Engineer: The target is a BZIP domain-containing protein from Pseudomonadota.

Target sequence: MTAVHLEDKDEILFRQIHPSFIQDGELSSQPFTPTSQAFAPTPKDEGYLSVDRSSMTSAGDSYRLFTSNGHASSAVYGVTVGEFCEQAIACIQAPIQASENQTANPAHALADYNPHKSGQQKNKAKRLKQRAIARGRLHP

Starting minibinder: QDRVLTEAEKDELLIALAIREWDYSDDDNDNDPGTLAARRLVRRVKTEPITPSEAIEIIAELDRALDRARRARQ

Structure prediction before any mutation:
């Protein structure tokens, strides 16, 4: 099956920031902003970074849906499709169907880090963090 | 008998493991012993029922494996 790629380079993709990935204000020159780890897949994610499409939802609605499903988030930041593309990371439509345990999320998408080795993924996450911080916190 | 972790509690455990692997890994060696230990423990958490006592043991096991792997690099 062929993945359906996101093509609008200007489309912002919303990323939920787990509380563990917020930098400590006392120890950081960029206090209360995300660490770069927030912009890389964790091992459980199998090389995909979950995001929501700004063309189909808002940062606030993305946050409310995510947390209403029981997931933890301290903030929403944004990275555009073009910014992922600059890092050679394809973004793919990945709508979530409603299920017994999960509300539907038609705005869901995946950034595919799988073509890149672990060290490359880490470096790309650092660059993407800089883009997200420059854009600013989108929620709250 | 101890209860098992909920899926939300497993997610928090997986985050804790991911942070440790992130701080450890900075190369492309998929055969690195610390990387293999982290991947094995993540797979266990994803696929098996885990008690709170086992969660503590899993974190400690990863910490020991990463310490061994770091020493082997030196």
């Amino acid at each position: 099956m062929t993945a359906v790629h996101l093509e609008d380079k200007d489309e912002i993709l919303f990323r939920q920031i787990h509380p563990s990935f917020i930098q400590d204000g006392e120890l950081s020159s960029q206090p209360f902003t995300p660490t770069s780890q927030a912009f890389a897949p964790t091992p459980k994610d199998e090389g995909y970074l979950s995001v929501d499409r700004s063309s189909m939802t808002s940062a606030g609605d993305s946050y409310r849906l995510f947390t209403s499903n029981g997931h933890a988030s301290s903030a929403v930041y944004g990275v555009t499709v073009g910014e992922f593309c600059e890092q050679a990371i394809a973004c793919i439509q990945a709508p979530i169907q409603a299920s017994e345990n999960q509300t539907a999320n038609p705005a869901h998408a995946l950034a595919d880090y799988n073509p890149h080795k672990s060290g490359q993924q880490k470096n790309k996450a650092k660059r993407l963090k800089q883009r997200a911080i420059a854009r600013g916190r989108l929620h709250p | 008998q101890d209860r098992v972790l909920t899926e939300a509690e497993k997610d928090e455990l997986l985050i804790a493991l991911a942070i440790r692997e992130w701080d450890y890994s900075d190369d492309d060696n998929d055969n690195d012993p610390g990387t293999l230990a982290a991947r094995r423990l993540v797979r266990r958490v994803k696929t098996e029922p885990i008690t709170p006592s086992e969660a503590i043991e899993i974190i400690a096991e990863l910490d020991r494996a990463l310490d061994r792997a770091r020493r082997a690099r030196q």

Analyst: All structures and outcomes here are computed predictions, not measurements.

Engineer: The first step is Leu14Met + Asp23His in the binder's first helix. Leu14 rests against target Lys44, while Asp23 has no lasting contact. What happens?

Analyst: The pair is more likely to bind, by the model, and becomes the working design. Met14 still meets Lys44, His23 finds no steady partner, and binder Asp28 gains a hydrogen bond to the backbone of target Gln120. Neither swap can be credited alone.

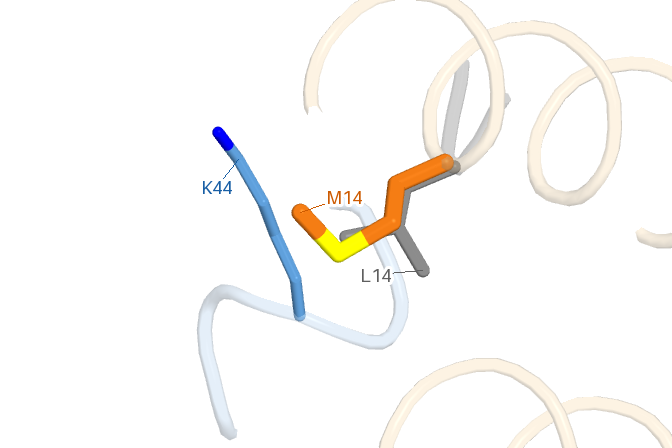
Leu14Met beside target Lys44, with the old side chain gray, the new one orange and the target blue. Only one of the repeated predictions is pictured each time, with dashes for its possible hydrogen bonds; some don't hold up in repeat predictions, and the text doesn't count them.

Engineer: What about Ile15Asn? In the same helix, Ile15 lies against target His18 and Phe21.

Analyst: The model makes binding less likely, so Ile15 stays. The variant cannot be placed reliably on the target. A polar amide is probably a poor substitute for a hydrocarbon beside those rings.

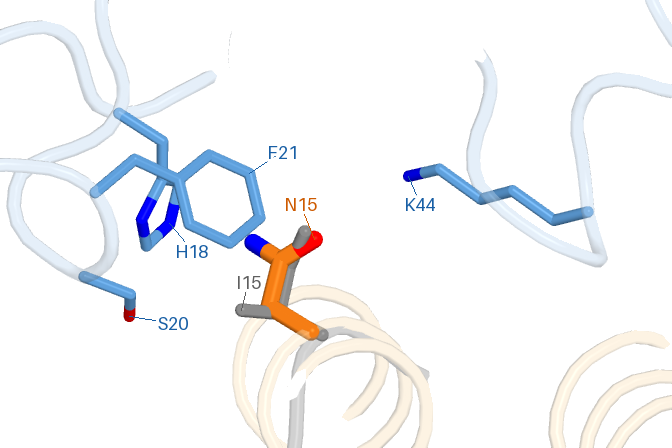
Ile15Asn with target His18, Ser20, Phe21 and Lys44.

Engineer: And Trp22Gln + Lys46Tyr? First-helix Trp22 contacts target Ser36, Gln37, Ala40 and Lys122, and its backbone hydrogen-bonds to Lys122. Second-helix Lys46 bonds to the backbone of target Lys44.

Analyst: This variant is far less likely to bind, by the model, and is dropped. No dependable pose emerges. Losing the broad indole ring is a plausible cause, but the lysine swap may contribute.

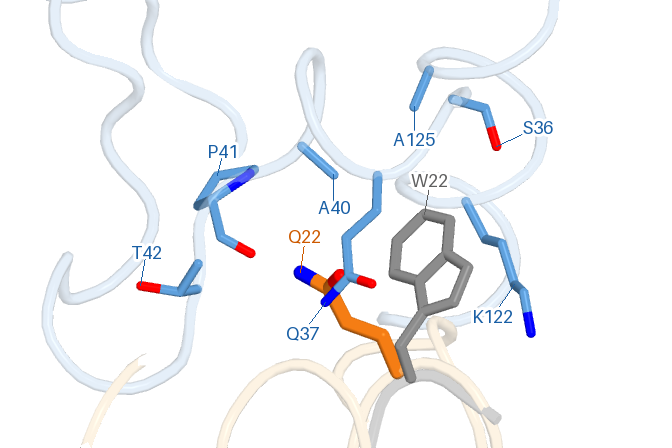
Trp22Gln laid onto the earlier design's pose, near target Ser36, Gln37, Ala40 and Lys122.

Engineer: Next is Ala8Thr + Asp27Gln. Ala8, in the first helix, grazes target Gly70. Asp27, in the loop, shares a backbone-to-backbone hydrogen bond with target Gly119.

Analyst: Predicted binding is about as likely as before, and neither swap is kept. Thr8 still just reaches Gly70, while Gln27 only brushes target Ser118 and Gly119. The swaps may be tolerated individually, or their effects may cancel.

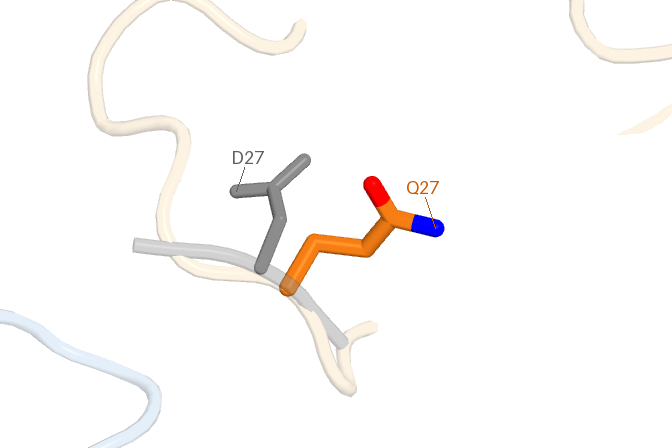
Asp27Gln, with no target residue near enough to be drawn.

Engineer: How about Ala8Val + Thr35Lys? Ala8 has that glancing contact with target Gly70, and Thr35, in the second helix, has no steady partner.

Analyst: By the model, this is far more likely to bind, and it becomes the working design. Val8 settles against Gly70, and Lys35 skims target Ser118. Binder Asp27 gains a backbone hydrogen bond to Ser118, plus packing and a salt bridge with target Lys122, although binder Asp11, Ser25 and Asp28 lose contacts. Valine may cover the exposed glycine backbone better, and lysine may steady the binder's acidic loop, but this step cannot separate them.

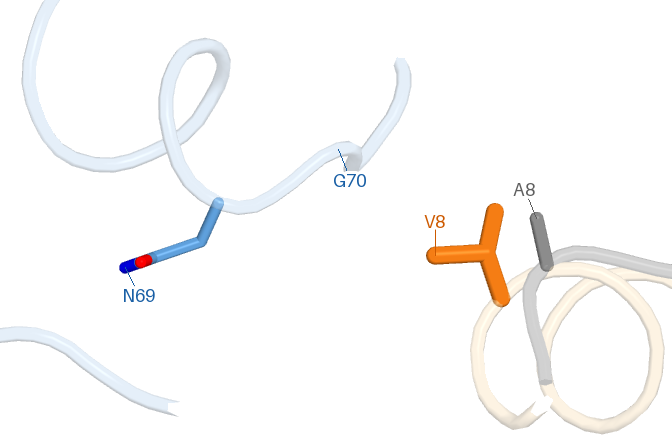
Ala8Val beside target Asn69 and Gly70.

Engineer: What does Ile19Val do? Ile19 sits in the first helix, against target Phe21.

Analyst: It leaves the design less likely to bind, by the model, so isoleucine stays. Val19 still meets Phe21, but hydrogen bonds from binder Asp11 to target His71 and from binder Asp27 to target Ser118 disappear. Being a carbon shorter, valine may fit the ring less snugly.

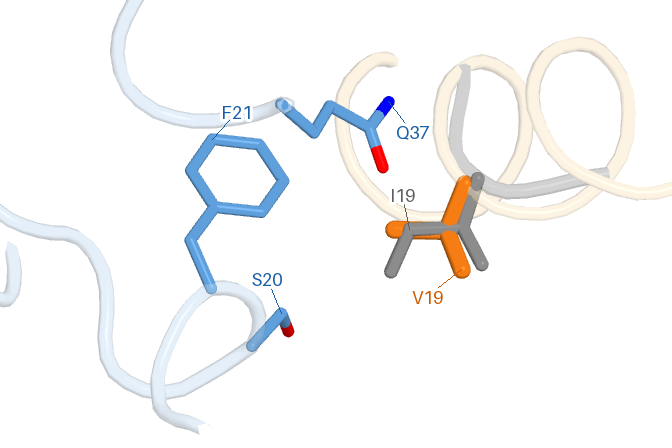
Ile19Val with target Ser20, Phe21 and Gln37.

Engineer: And His23Ser? In the working design, His23 lightly touches target Gln37.

Analyst: The modelled chance of binding is essentially unchanged, and His23 remains. Ser23 has no stable contact, and the salt bridge with target Lys122 passes from binder Asp27 to Asp26. The histidine ring seems dispensable.

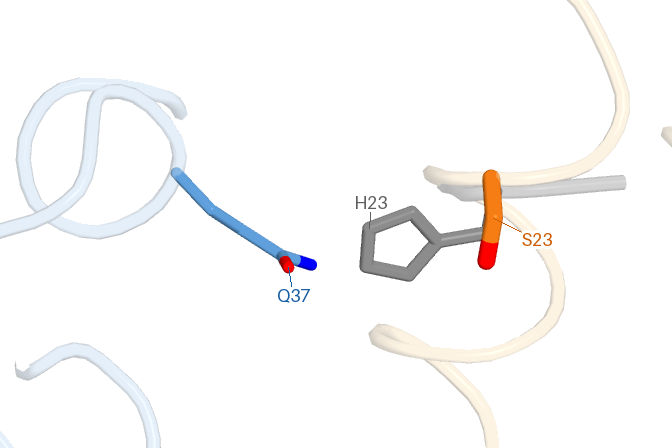
His23Ser beside target Gln37.

Engineer: Next comes Glu12Ser + Trp22Ala. First-helix Glu12 leans on target His18 and hydrogen-bonds to it, while Trp22 spans target Ser36, Gln37, Ala40 and Lys122.

Analyst: Binding becomes far less likely in the model, and both swaps are discarded. There is no trustworthy pose to inspect. Shortening both side chains probably removes support from separate patches, in unknown shares.

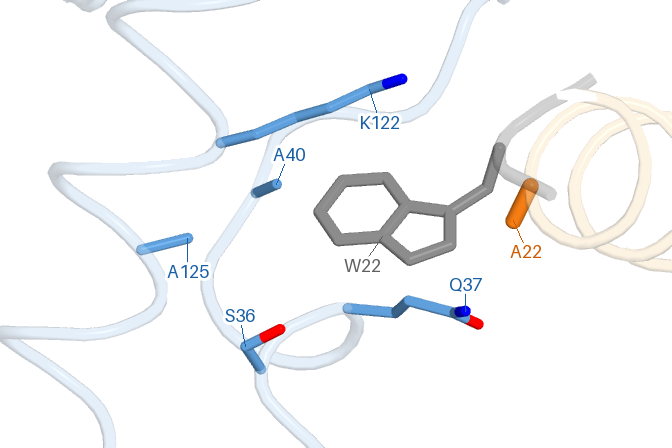
Trp22Ala with target Ser36, Gln37, Ala40 and Lys122.

Engineer: What about Ala18Val? Binder Ala18, in the first helix, touches target Thr42, and its backbone hydrogen-bonds to target Gln37.

Analyst: The model rates it far less likely to bind, so it is set aside. Val18 keeps those contacts and adds target Pro43, while the binder's loop contacts rearrange. The added contact does not explain the drop. Perhaps a branched side chain crowds a spot where the helix must lie close.

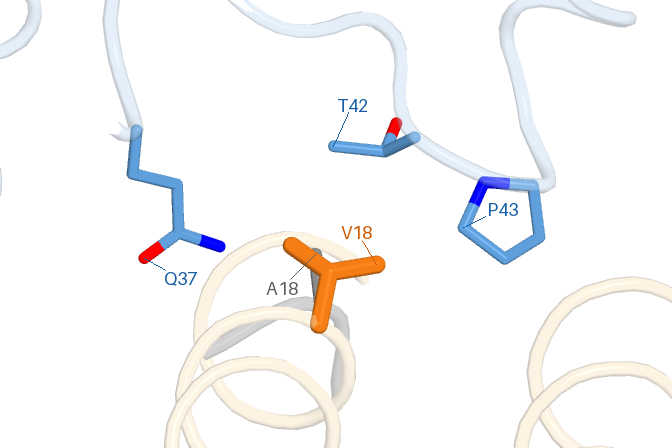
Ala18Val with target Gln37, Thr42 and Pro43.

Engineer: And Lys35Ser? Lys35 only just reaches target Ser118.

Analyst: That design is far less likely to bind, by the model, and lysine is retained. Ser35 has no steady partner, and binder Asp30 stops resting on target Lys117, though other loop contacts form. These small shifts hardly explain so large an effect. The positive charge may help organize the binder's aspartate-rich loop.

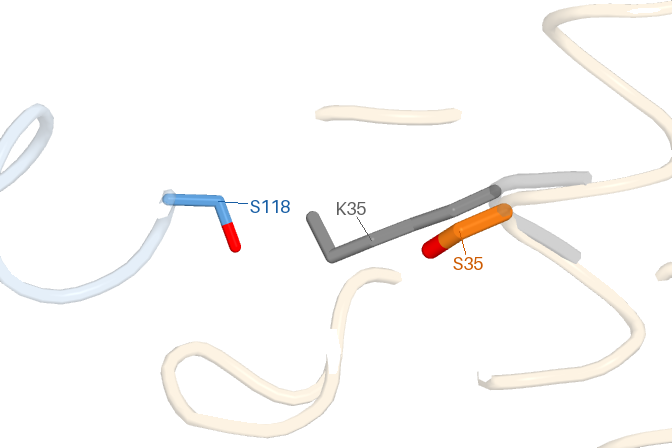
Lys35Ser beside target Ser118.

Engineer: How does Glu12Leu + Asp30Trp fare? Glu12 hydrogen-bonds to target His18. Loop residue Asp30 lies against target Lys117 and bonds to both the backbone and side chain of target Ser118.

Analyst: The predicted likelihood of binding falls sharply, and the working design stands. Leu12 scarcely reaches His18. Trp30 lies against target His116 and Lys117 without the Ser118 bonds, and binder Lys46 loses its salt bridge to target Glu46. Hydrophobic bulk seems a poor trade for hydrogen bonding at one or both sites.

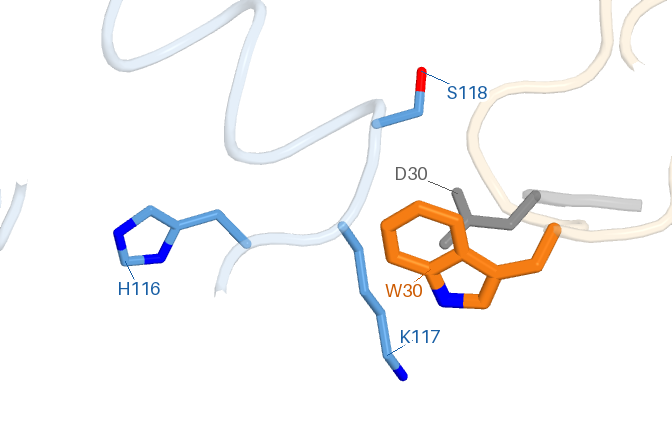
Asp30Trp with target His116, Lys117 and Ser118.

Engineer: What of Glu12Ser + Ile19Tyr? The old residues contact target His18 and Phe21, respectively.

Analyst: Together they make binding far less likely, by the model, and neither is adopted. Ser12 loses hold of the target, while Tyr19 leaves Phe21 and merely grazes target Gln37. Serine may be too short or tyrosine too bulky, and both could be true.

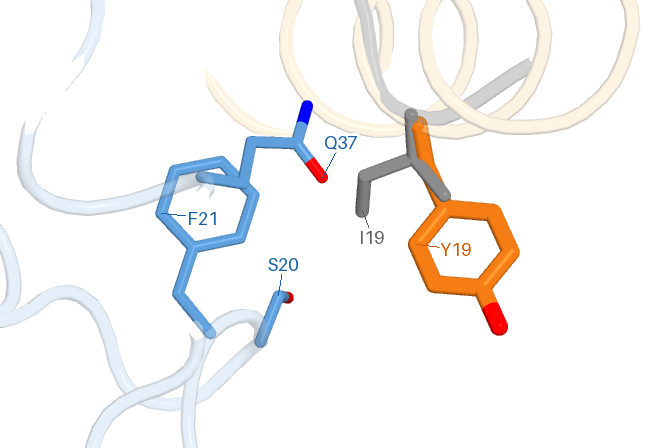
Ile19Tyr with target Ser20, Phe21 and Gln37.

Engineer: Next is Ala18Gly. Alanine again starts against target Thr42, with its backbone bonded to target Gln37.

Analyst: This one is more likely to bind, by the model, and is carried forward as the working design. Gly18 keeps the Gln37 bond and gives up Thr42. Target Lys122 now engages binder Ser25 and Asp26 in place of Asp27. Taken with the valine result, this suggests that minimal bulk lets the helix seat better, even though glycine usually costs helix stability.

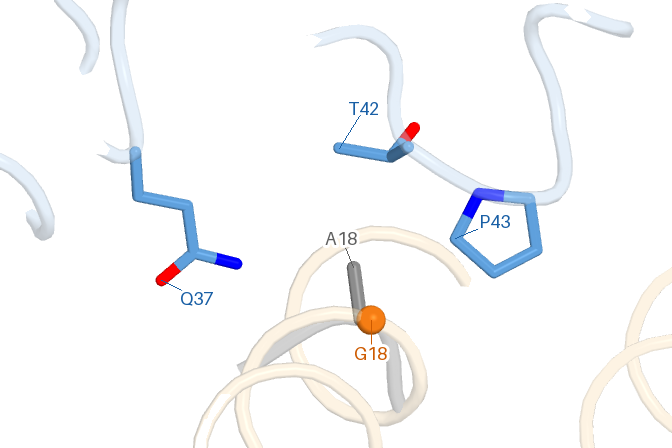
Ala18Gly with target Gln37, Thr42 and Pro43.

Engineer: And Asp28Phe? This loop aspartate contacts target Lys117 and Gly119, and hydrogen-bonds to the target backbone at Gly119 and Gln120.

Analyst: The model finds it far less likely to bind, so Asp28 stays. Phe28 retains only packing with Gly119. Binder Asp27 also loses its backbone bonds, and binder Asp30 its Lys117 contact. A phenyl ring cannot replace the carboxylate's hydrogen bonds, which probably position the surrounding loop.

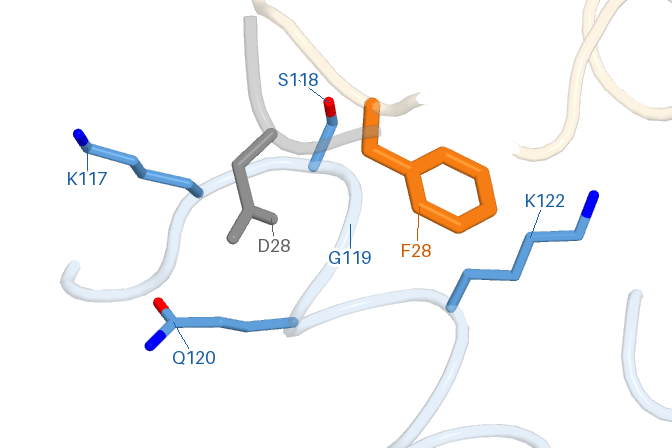
Asp28Phe with target Lys117, Ser118, Gly119, Gln120 and Lys122.

Engineer: What happens with Ile15Phe? Ile15 now rests on target His18.

Analyst: Binding is predicted to be less likely, and the swap is not kept. Phe15 reaches target His18, Phe21 and Thr42, but binder Lys46 no longer lies against target Lys44. The larger ring may touch more of the target while disturbing the fit nearby.

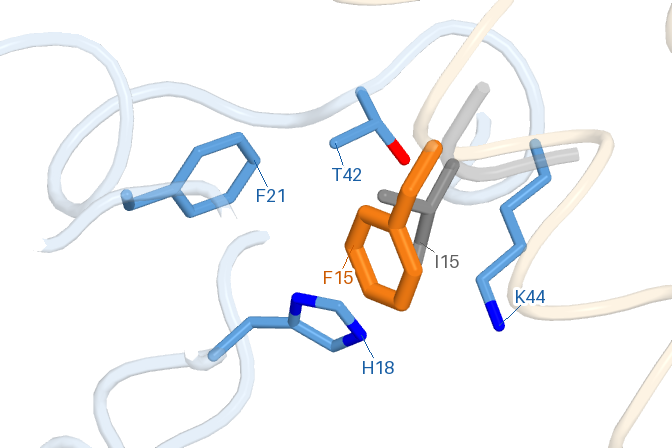
Ile15Phe with target His18, Phe21, Thr42 and Lys44.

Engineer: And Ile15Glu, starting from that same contact with target His18?

Analyst: By the model, it is far less likely to bind, so isoleucine remains. Glu15 shifts to target Phe21, and binder Asp27 loses its backbone bonds. Burying a charge there is probably costly. Alongside asparagine and phenylalanine, this points to a preference for a medium-sized hydrophobic side chain.

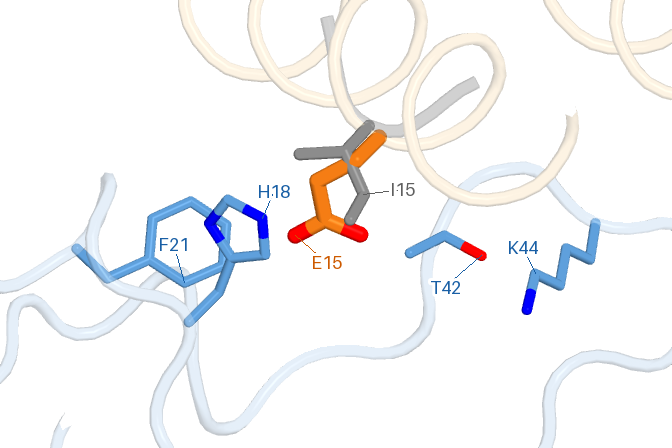
Ile15Glu with target His18, Phe21, Thr42 and Lys44.

Engineer: What about Trp22Thr? Trp22 still covers target Ser36, Gln37, Ala40 and Lys122.

Analyst: The modelled chance of binding drops steeply, and tryptophan stays. Thr22 keeps Gln37 and Lys122, including the backbone bond, but misses Ser36 and Ala40. Binder Gly18 also loses its bond to Gln37. This step isolates position 22 and suggests that the indole's breadth matters.

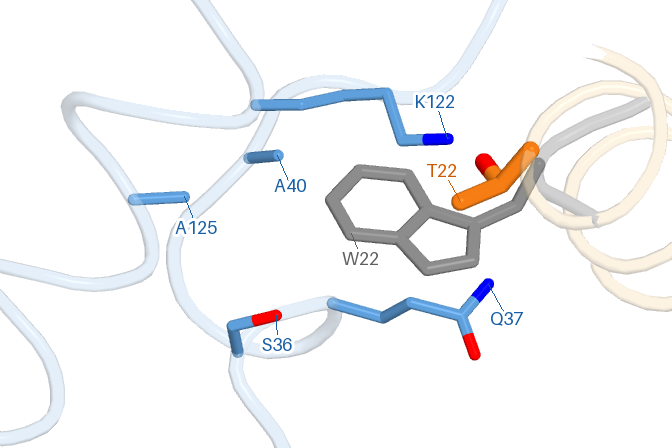
Trp22Thr with target Ser36, Gln37, Ala40 and Lys122.

Engineer: And Glu12Asn + Trp22Lys? Glu12 holds target His18, and Trp22 covers the same patch as before.

Analyst: The pair is far less likely to bind, by the model, and is dropped. Its placement is too uncertain to assign contacts. Lysine lacks the flat ring and may repel target Lys122, while asparagine may fall short of His18.

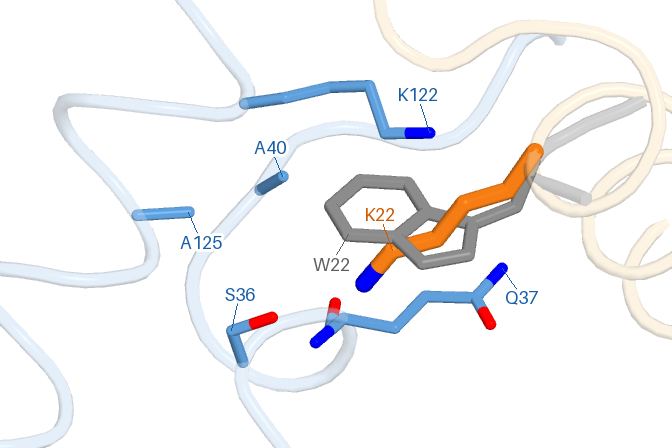
Trp22Lys laid onto the earlier design's pose, near target Ser36, Gln37, Ala40 and Lys122.

Engineer: Which design is best overall?

Analyst: The one carrying Ala8Val + Leu14Met + Ala18Gly + Asp23His + Thr35Lys. By the model, it is far more likely to bind than the start, and its interface is confidently predicted.

Final sequence: QDRVLTEVEKDELMIALGIREWHYSDDDNDNDPGKLAARRLVRRVKTEPITPSEAIEIIAELDRALDRARRARQ

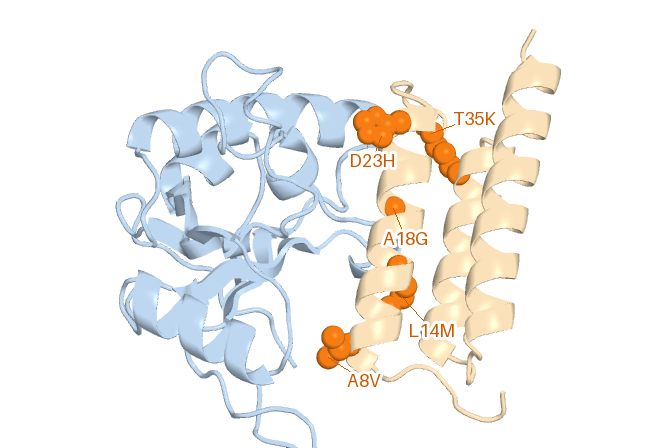
The whole final complex, with the target pale blue, the binder pale orange and side chains that differ from the start as orange spheres.

Engineer: So what does this target want from a binder?

Analyst: On the first helix, the predictions favor a broad tryptophan at 22, spanning target Ser36, Gln37, Ala40 and Lys122. They favor isoleucines at 15 and 19 against target His18 and Phe21, and glycine at 18. Glu12 bonding to target His18 looks useful, as do Val8 on target Gly70 and Met14 on target Lys44, though none was changed alone.

In the loop, they favor aspartates, most clearly at 28, that hydrogen-bond to the target from Ser118 to Gln120 or pair with its Lys122. On the second helix, they favor lysine at 35, which hydrogen-bonds to target Ser118 in the final design. Binder Val42 and Lys46 contact the patch of target Pro43, Lys44 and Glu46, but their separate contributions are untested.

The predictions argue against shrinking position 22, adding bulk at 18, shortening 19 or 35, placing polar or aromatic side chains at 15, and trading the loop's hydrogen bonds for aromatic rings.